# Substitutions in a minibinder against GreAB

The target is transcription elongation factor GreAB from an unclassified Flavobacterium.

Target sequence: MKPIVKQTDYSIITNIIQSLPYYKKTKEVELMLEELKKAYIIPDDDIKADIIQMYSRFEVEDVDSKKTFTLSITPPEMADFKEKKISIFSPLAVGLFGYGKGMTVEWMLPGGFKKLYIKSVFLQQAVK

Starting binder sequence: SSAFERYLEEAIEIYREDPGASKNEILMEAYLRVTARGGEPRLTEEEVQEILRRIEELAEEDNQ

Predicted starting complex, target first:
């Protein structure tokens, strides 16, 4: 399955990656580039809010434990777990970006493989 | 490693907040906390098992 990414997010993410110094180009940065290469890149007006995008707030459920996590995706410099904001280059964000409400994604963690169900997604206005 | 230390600190905090949490739940939430700013800490299988052993030790102490 291929992720769906709006043109503006594609441009923002690739520009961030291009500007990173070498020591910040982690495995997750490389994985995000690979996901973007295989993504359906669509016009901004065509993407639905229930697709996880930059600044989306979303709720995912661990299918096995039923535990849920409510988080939002941000550029790296805005990440702050106390505010439930994770970097676009966090492992979870790399796995979820471009997928949407009602989908289940498989995700490898320390300690094992997990199935995560995307329960809700809504787009928030970007906050500077 | 410093990644191991950060992971262990979060795992212990999560255990203390919810001693009934399973080992897998503790590892998952600690991972989310440690990786929120990006990147993945490189933990060996031995380091993961050591984190779990340290949590188990705390649980045994709490049952005394």
């Amino acid at each position: 399955m291929k992720p769906i990414v709006k043109q503006t997010d594609y441009s923002i993410i690739t520009n961030i990656i291009q500007s990173l110094p070498y020591y910040k180009k982690t495995k997750e940065v490389e994985l995000m580039l690979e996901e973007l290469k295989k993504a359906y890149i669509i016009p901004d007006d065509d993407i639905k809010a229930d697709i996880i995008q930059m600044y989306s707030r979303f709720e995912v459920e661990d299918v096995d434990s039923k535990k849920t996590f409510t988080l939002s995706i941000t550029p790296p410099e805005m990440a702050d777990f106390k505010e439930k904001k994770i970097s676009i280059f966090s492992p979870l964000a790399v796995g979820l970006f471009g997928y949407g409400k009602g989908m289940t994604v498989e995700w490898m963690l320390p300690g094992g493989f997990k199935k995560l169900y995307i329960k809700s997604v809504f787009l928030q206005q970007a906050v500077k | 490693s410093s990644a191991f230390e950060r992971y262990l600190e979060e795992a212990i905090e999560i255990y203390r907040e919810d001693p009934g949490a399973s080992k897998n739940e503790i590892l998952m939430e600690a991972y989310l906390r440690v990786t929120a700013r990006g990147g993945e800490p490189r933990l060996t299988e031995e380091e993961v098992q050591e984190i779990l052993r340290r949590i188990e030790e705390l649980a045994e102490e709490d049952n005394q």

All structures and binding outcomes here are computed predictions, not measurements.

1. Problem: Binder L27 grazes target P110 and G111, while L32 rests against target F69, L92 and W107. Does L27→F/L32→F cost any binding? Solution: Yes, predicted binding falls sharply, and the starting design remains the reference. No reliable pose emerges. A ring at position 32 may crowd its hydrophobic pocket, though this design cannot separate the substitutions.

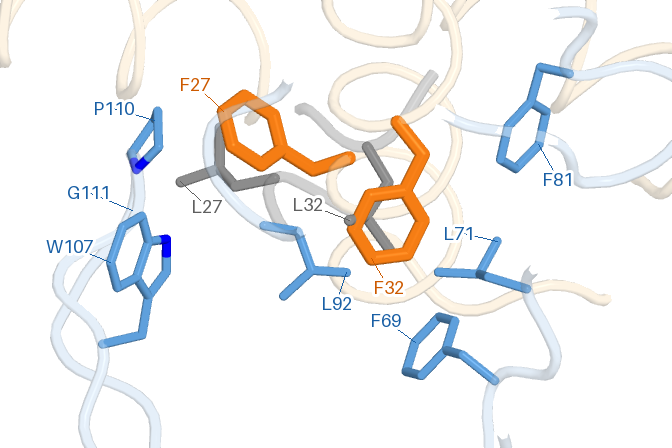
L27→F/L32→F near target F69, L92, W107 and P110, with old side chains gray, new ones orange and target residues blue. These views use one predicted model apiece and draw its polar contacts as dashes; the description keeps to bonds found in a majority of the models.

2. Problem: Binder L32 sits among target F69, L92 and W107, and T35 meets target P91. Does binding survive L32→D/T35→I intact? Solution: No, it is predicted to weaken greatly, leaving the binder's placement uncertain. Burying a carboxylate among nonpolar groups is probably costly, although I35 may contribute.

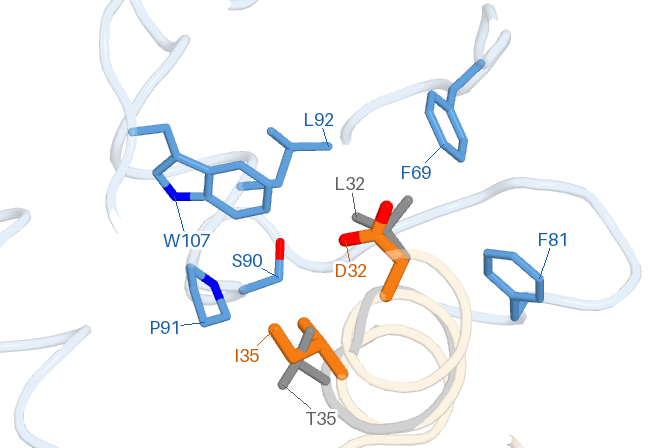
L32→D/T35→I laid onto the reference pose, near target F69, P91, L92 and W107.

3. Problem: In the binder's loop, R37 brushes target A79 and S87, and G38 skims target S87, F89 and S90. Should R37→D/G38→E be considered a gain-of-binding variant? Solution: No, it loses predicted binding and has no dependable pose. The loop may need glycine's small size or backbone freedom at position 38.

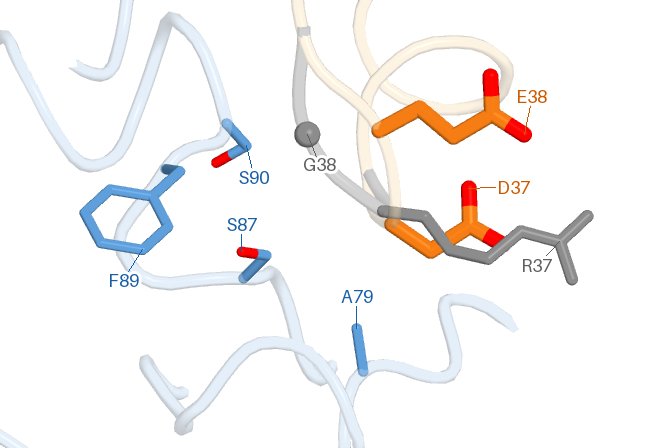
R37→D/G38→E beside target A79, S87, F89 and S90.

4. Problem: L27, on the binder's second helix, only just reaches target P110 and G111. Does L27→F alone cost any binding? Solution: No, it gains predicted binding and becomes the reference. F27 lies against target P110, and binder E40 gains a salt bridge to target K27. The aromatic face probably covers proline better than leucine does. This also points to L32→F as the liability in design 1.

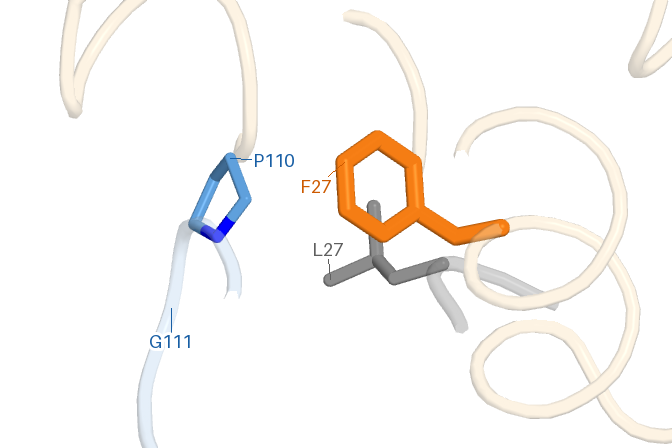
L27→F beside target P110 and G111.

5. Problem: Binder A36 touches target F81 and shares a backbone hydrogen bond with target S87. Does binding survive A36→K intact? Solution: No, modelled binding drops steeply, with no trustworthy pose. Where the backbones approach so closely, a long, charged lysine probably has no room.

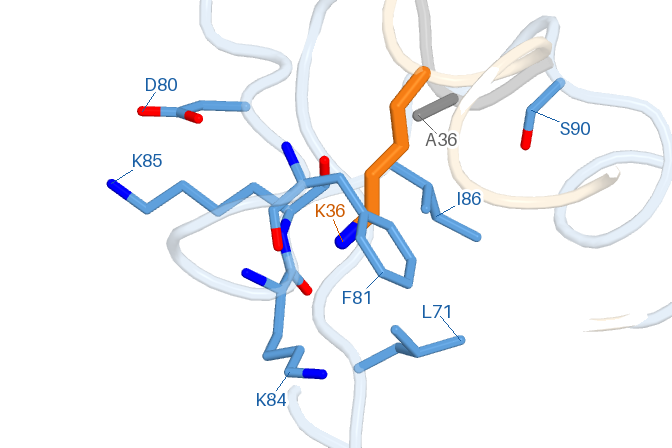
A36→K laid onto the reference pose, near target F81, K84, K85 and I86.

6. Problem: Binder G38 skims target S87, F89 and S90, while E40 pairs with target K27 near the like-charged target E28. Is G38→S/E40→S a gain-of-binding variant? Solution: No, the predicted loss is large. S40 hydrogen-bonds to target E28 and S38 grazes target F89, S90 and P91, but binder G39 loses its backbone hydrogen bond to target F89. Replacing G38 may distort the loop, though neither substitution is isolated.

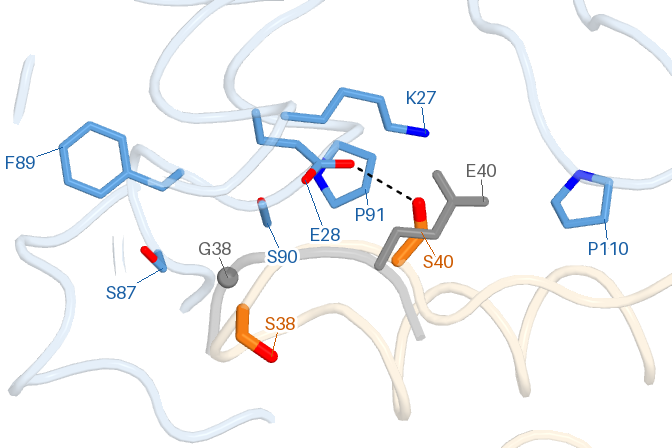
G38→S/E40→S near target K27, E28, F89 and S90.

7. Problem: Binder R37 lightly contacts target P76, A79 and S87, and G38 lies by target S87, F89 and S90. Does R37→P/G38→D cost any binding? Solution: Yes, much of the predicted binding is lost, and no clear pose remains. Adding rigid proline while removing flexible glycine may prevent the loop from turning as before.

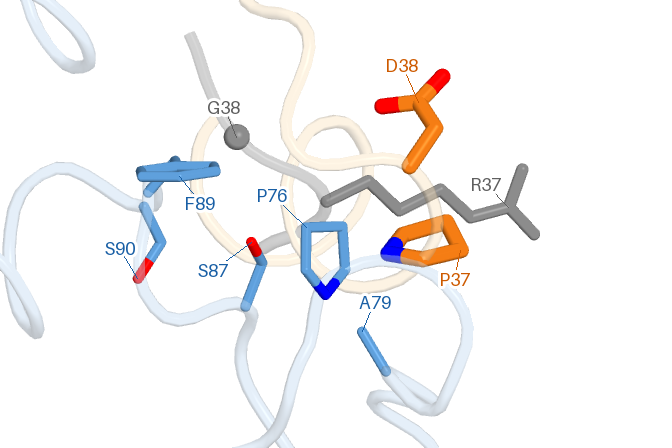
R37→P/G38→D near target P76, A79, S87 and F89.

8. Problem: Binder E29 has marginal contact with target F81 and K84, as G38 does with target S87, F89 and S90. Does binding survive E29→D/G38→A intact? Solution: No, computed binding weakens severely, and the pose is unresolved. Even a methyl group may be too much at position 38, or aspartate may destabilize the helix.

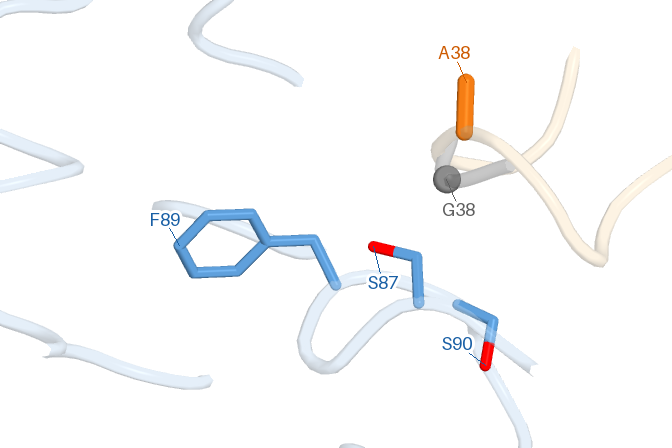
G38→A beside target S87, F89 and S90.

9. Problem: Binder M28 nestles among target F69, W107, L109 and K114, and E40 forms a salt bridge with target K27. Should M28→V/E40→Y count as a gain-of-binding variant? Solution: No, predicted binding declines. V28 loses target L109 while keeping the other neighbours. Y40 leans on target E28 and makes a backbone hydrogen bond to it, but binder G39 loses its bond to target F89. Valine's shorter reach may explain part of the decline.

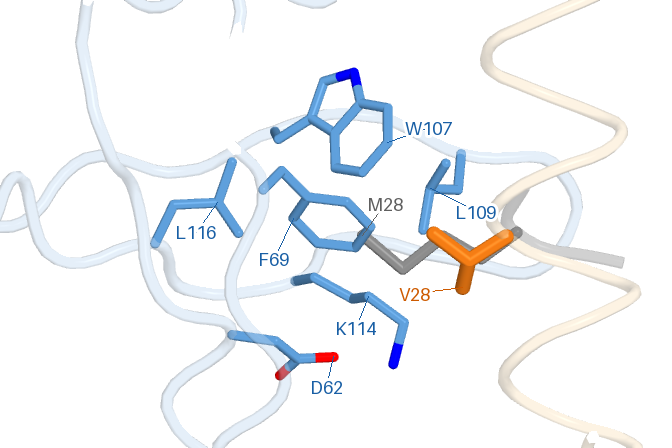
M28→V among target F69, W107, L109 and K114.

10. Problem: Binder R33 rests on target F81, and E40 sits by target K27 and E28. Does R33→K/E40→R cost any binding? Solution: No, predicted binding holds about level, and the reference is unchanged. K33 still meets target F81, while R40 contacts target K27 and forms a salt bridge with target E28. Binder M28 and V48 also reach target D62 and P110, respectively. The added contacts do not explain the flat result.

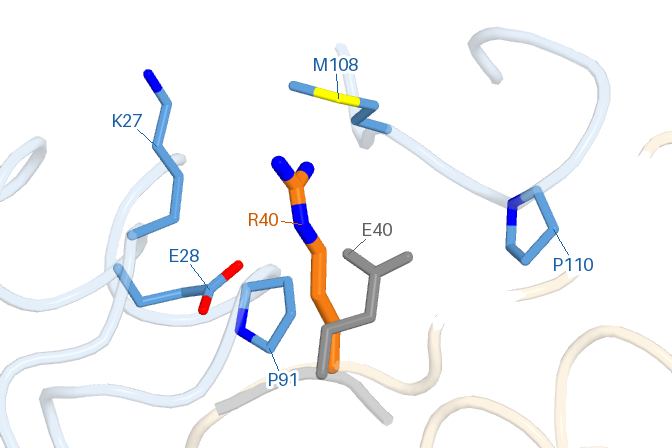
E40→R near target K27 and E28.

11. Problem: Binder M28 contacts target F69, W107, L109 and K114, while A36 meets target F81 and bonds to the backbone of target S87. Does binding survive M28→T/A36→P intact? Solution: No, it is predicted to be far weaker, without a credible pose. Threonine may underfill the hydrophobic patch, and proline, lacking an amide hydrogen, may disrupt the helix end.

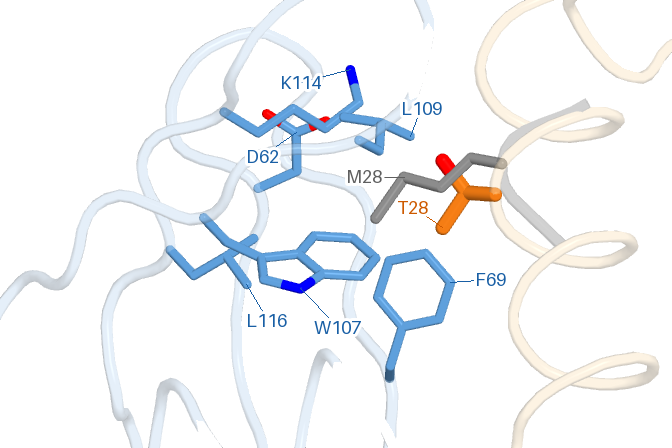
M28→T laid onto the reference pose, near target F69, W107, L109 and K114.

12. Problem: Binder L32 touches target F69, F81, L92 and W107, and E40 pairs with target K27. Should L32→I/E40→D be considered a gain-of-binding variant? Solution: Yes, it gains predicted binding, and both substitutions enter the reference. I32 contacts target F69, L92 and W107. D40 gives up the salt bridge and makes a backbone hydrogen bond to target E28, despite their like charges. Binder E25, M28 and E29 pick up target S65, D62 and F69, respectively. The helix may seat more snugly, but neither substitution can take sole credit.

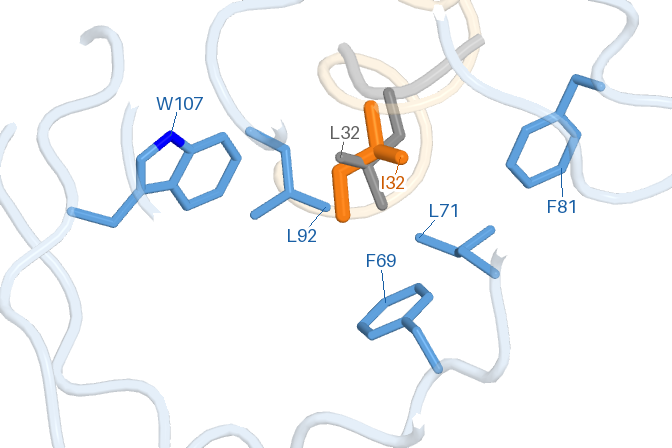
L32→I among target F69, F81, L92 and W107.

13. Problem: Binder R37 brushes target A79 and S87, while E45, on the third helix, has no lasting target contact. Does R37→G/E45→N cost any binding? Solution: No, modelled binding is about the same, and the reference stays. G37 keeps the faint contacts and N45 gains none. Arginine seems dispensable, which casts suspicion on the G38 substitutions in designs 3 and 7.

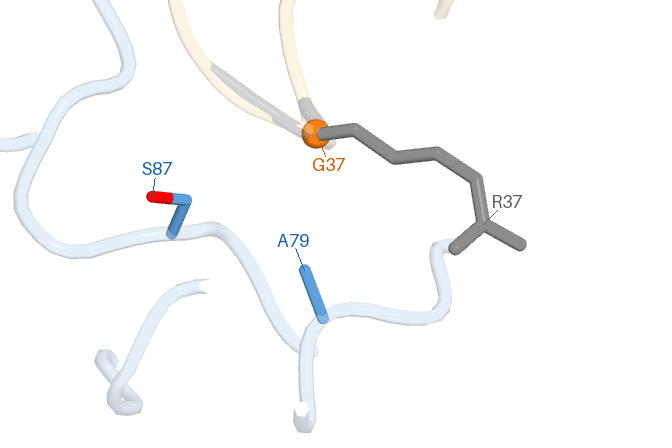
R37→G beside target A79 and S87.

14. Problem: Binder E25 lies against target S65, and M28 against target D62, F69, W107, L109 and K114. Does binding survive E25→H/M28→E intact? Solution: No, predicted binding falls heavily, and the binder cannot be placed reliably. Glutamate probably suits neither the nonpolar patch nor the nearby target D62, though H25 may share the blame.

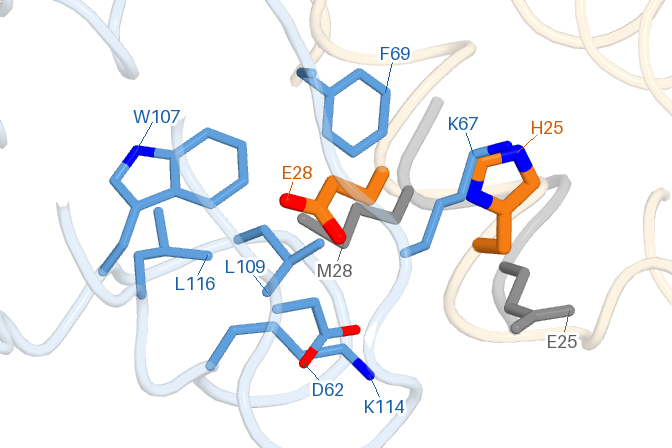
E25→H/M28→E laid onto the reference pose, near target D62, K67, F69 and W107.

15. Problem: E60, on the binder's third helix, makes no persistent target contact. Is E60→A a gain-of-binding variant? Solution: No, it is predicted to be roughly neutral and is not kept. A60 also stays clear of the target, which likely explains why little changes.

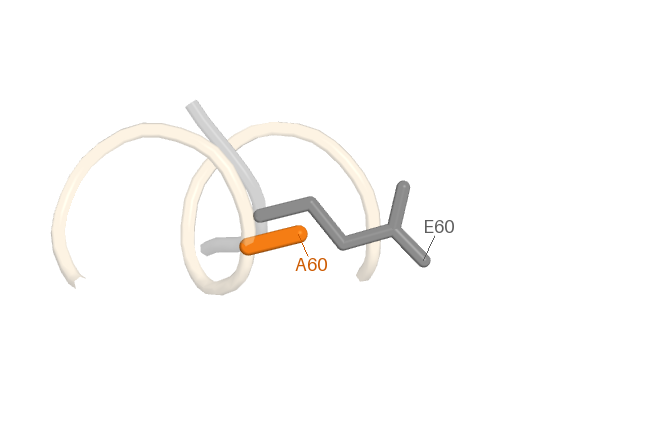
E60→A, with no target residue near enough to draw.

16. Problem: Binder G39 shares a backbone hydrogen bond with target F89, and D40 makes one to target E28. Does G39→E/D40→E cost any binding? Solution: No, it gains predicted binding and becomes the reference. Both hydrogen bonds disappear, E39 merely grazes target T26, and E40 remains near the like-charged target E28. These contacts do not explain the gain, but it suggests that losing the bond to target F89 cannot by itself account for designs 6 and 9.

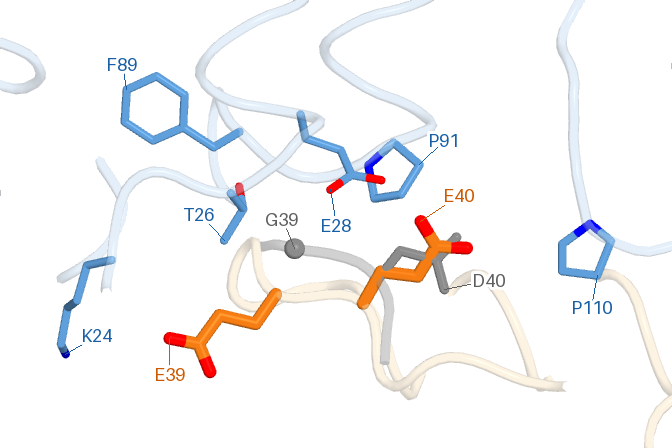
G39→E/D40→E near target T26, E28 and F89.

The best design overall is design 16, with far better predicted binding than the start and a confidently modelled interface. It carries L27→F/L32→I/G39→E, position 40 having returned to glutamate.

Final binder sequence: SSAFERYLEEAIEIYREDPGASKNEIFMEAYIRVTARGEEPRLTEEEVQEILRRIEELAEEDNQ

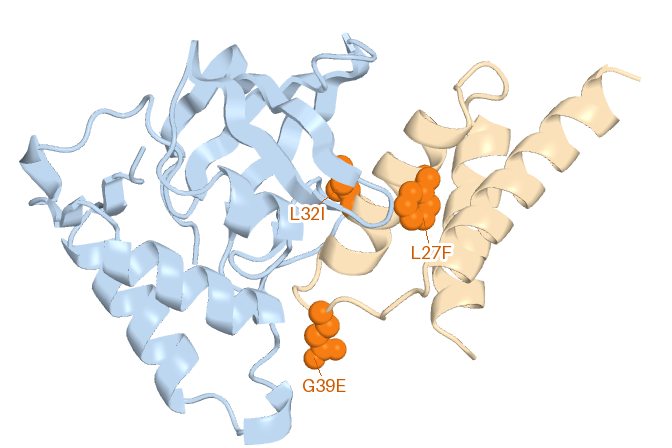
The final complex, with the target pale blue, the binder pale orange and side chains that differ from the start as orange spheres.

What does this target want from a binder? The predictions favor a helix that lays nonpolar side chains across target F69, F81, P91, L92, W107, L109 and P110. On the binder, they favor an aromatic ring at 27 against target P110, a long, uncharged methionine at 28, an aliphatic isoleucine or leucine at 32, and a small alanine at 36, where the backbone bonds to target S87.

Binder Y31, which is never varied, spans target P91, W107, L109 and P110. Binder T35 meets target P91, and either arginine or lysine at 33 covers target F81. At the edges of the final model, binder E25 touches target S65, E29 forms a salt bridge with target K67, and R37 hydrogen-bonds to the backbone of target A79.

The predictions argue against acidic residues at binder positions 28 and 32, short branched ones at 28, phenylalanine at 32, and lysine or proline at 36, although most of this evidence comes from paired substitutions. They also favor keeping G38, since every design that replaces it fares worse, always alongside another substitution. Positions 37, 39 and 40 accept some change, and the substitutions at 45 and 60, away from the interface, bring no predicted benefit.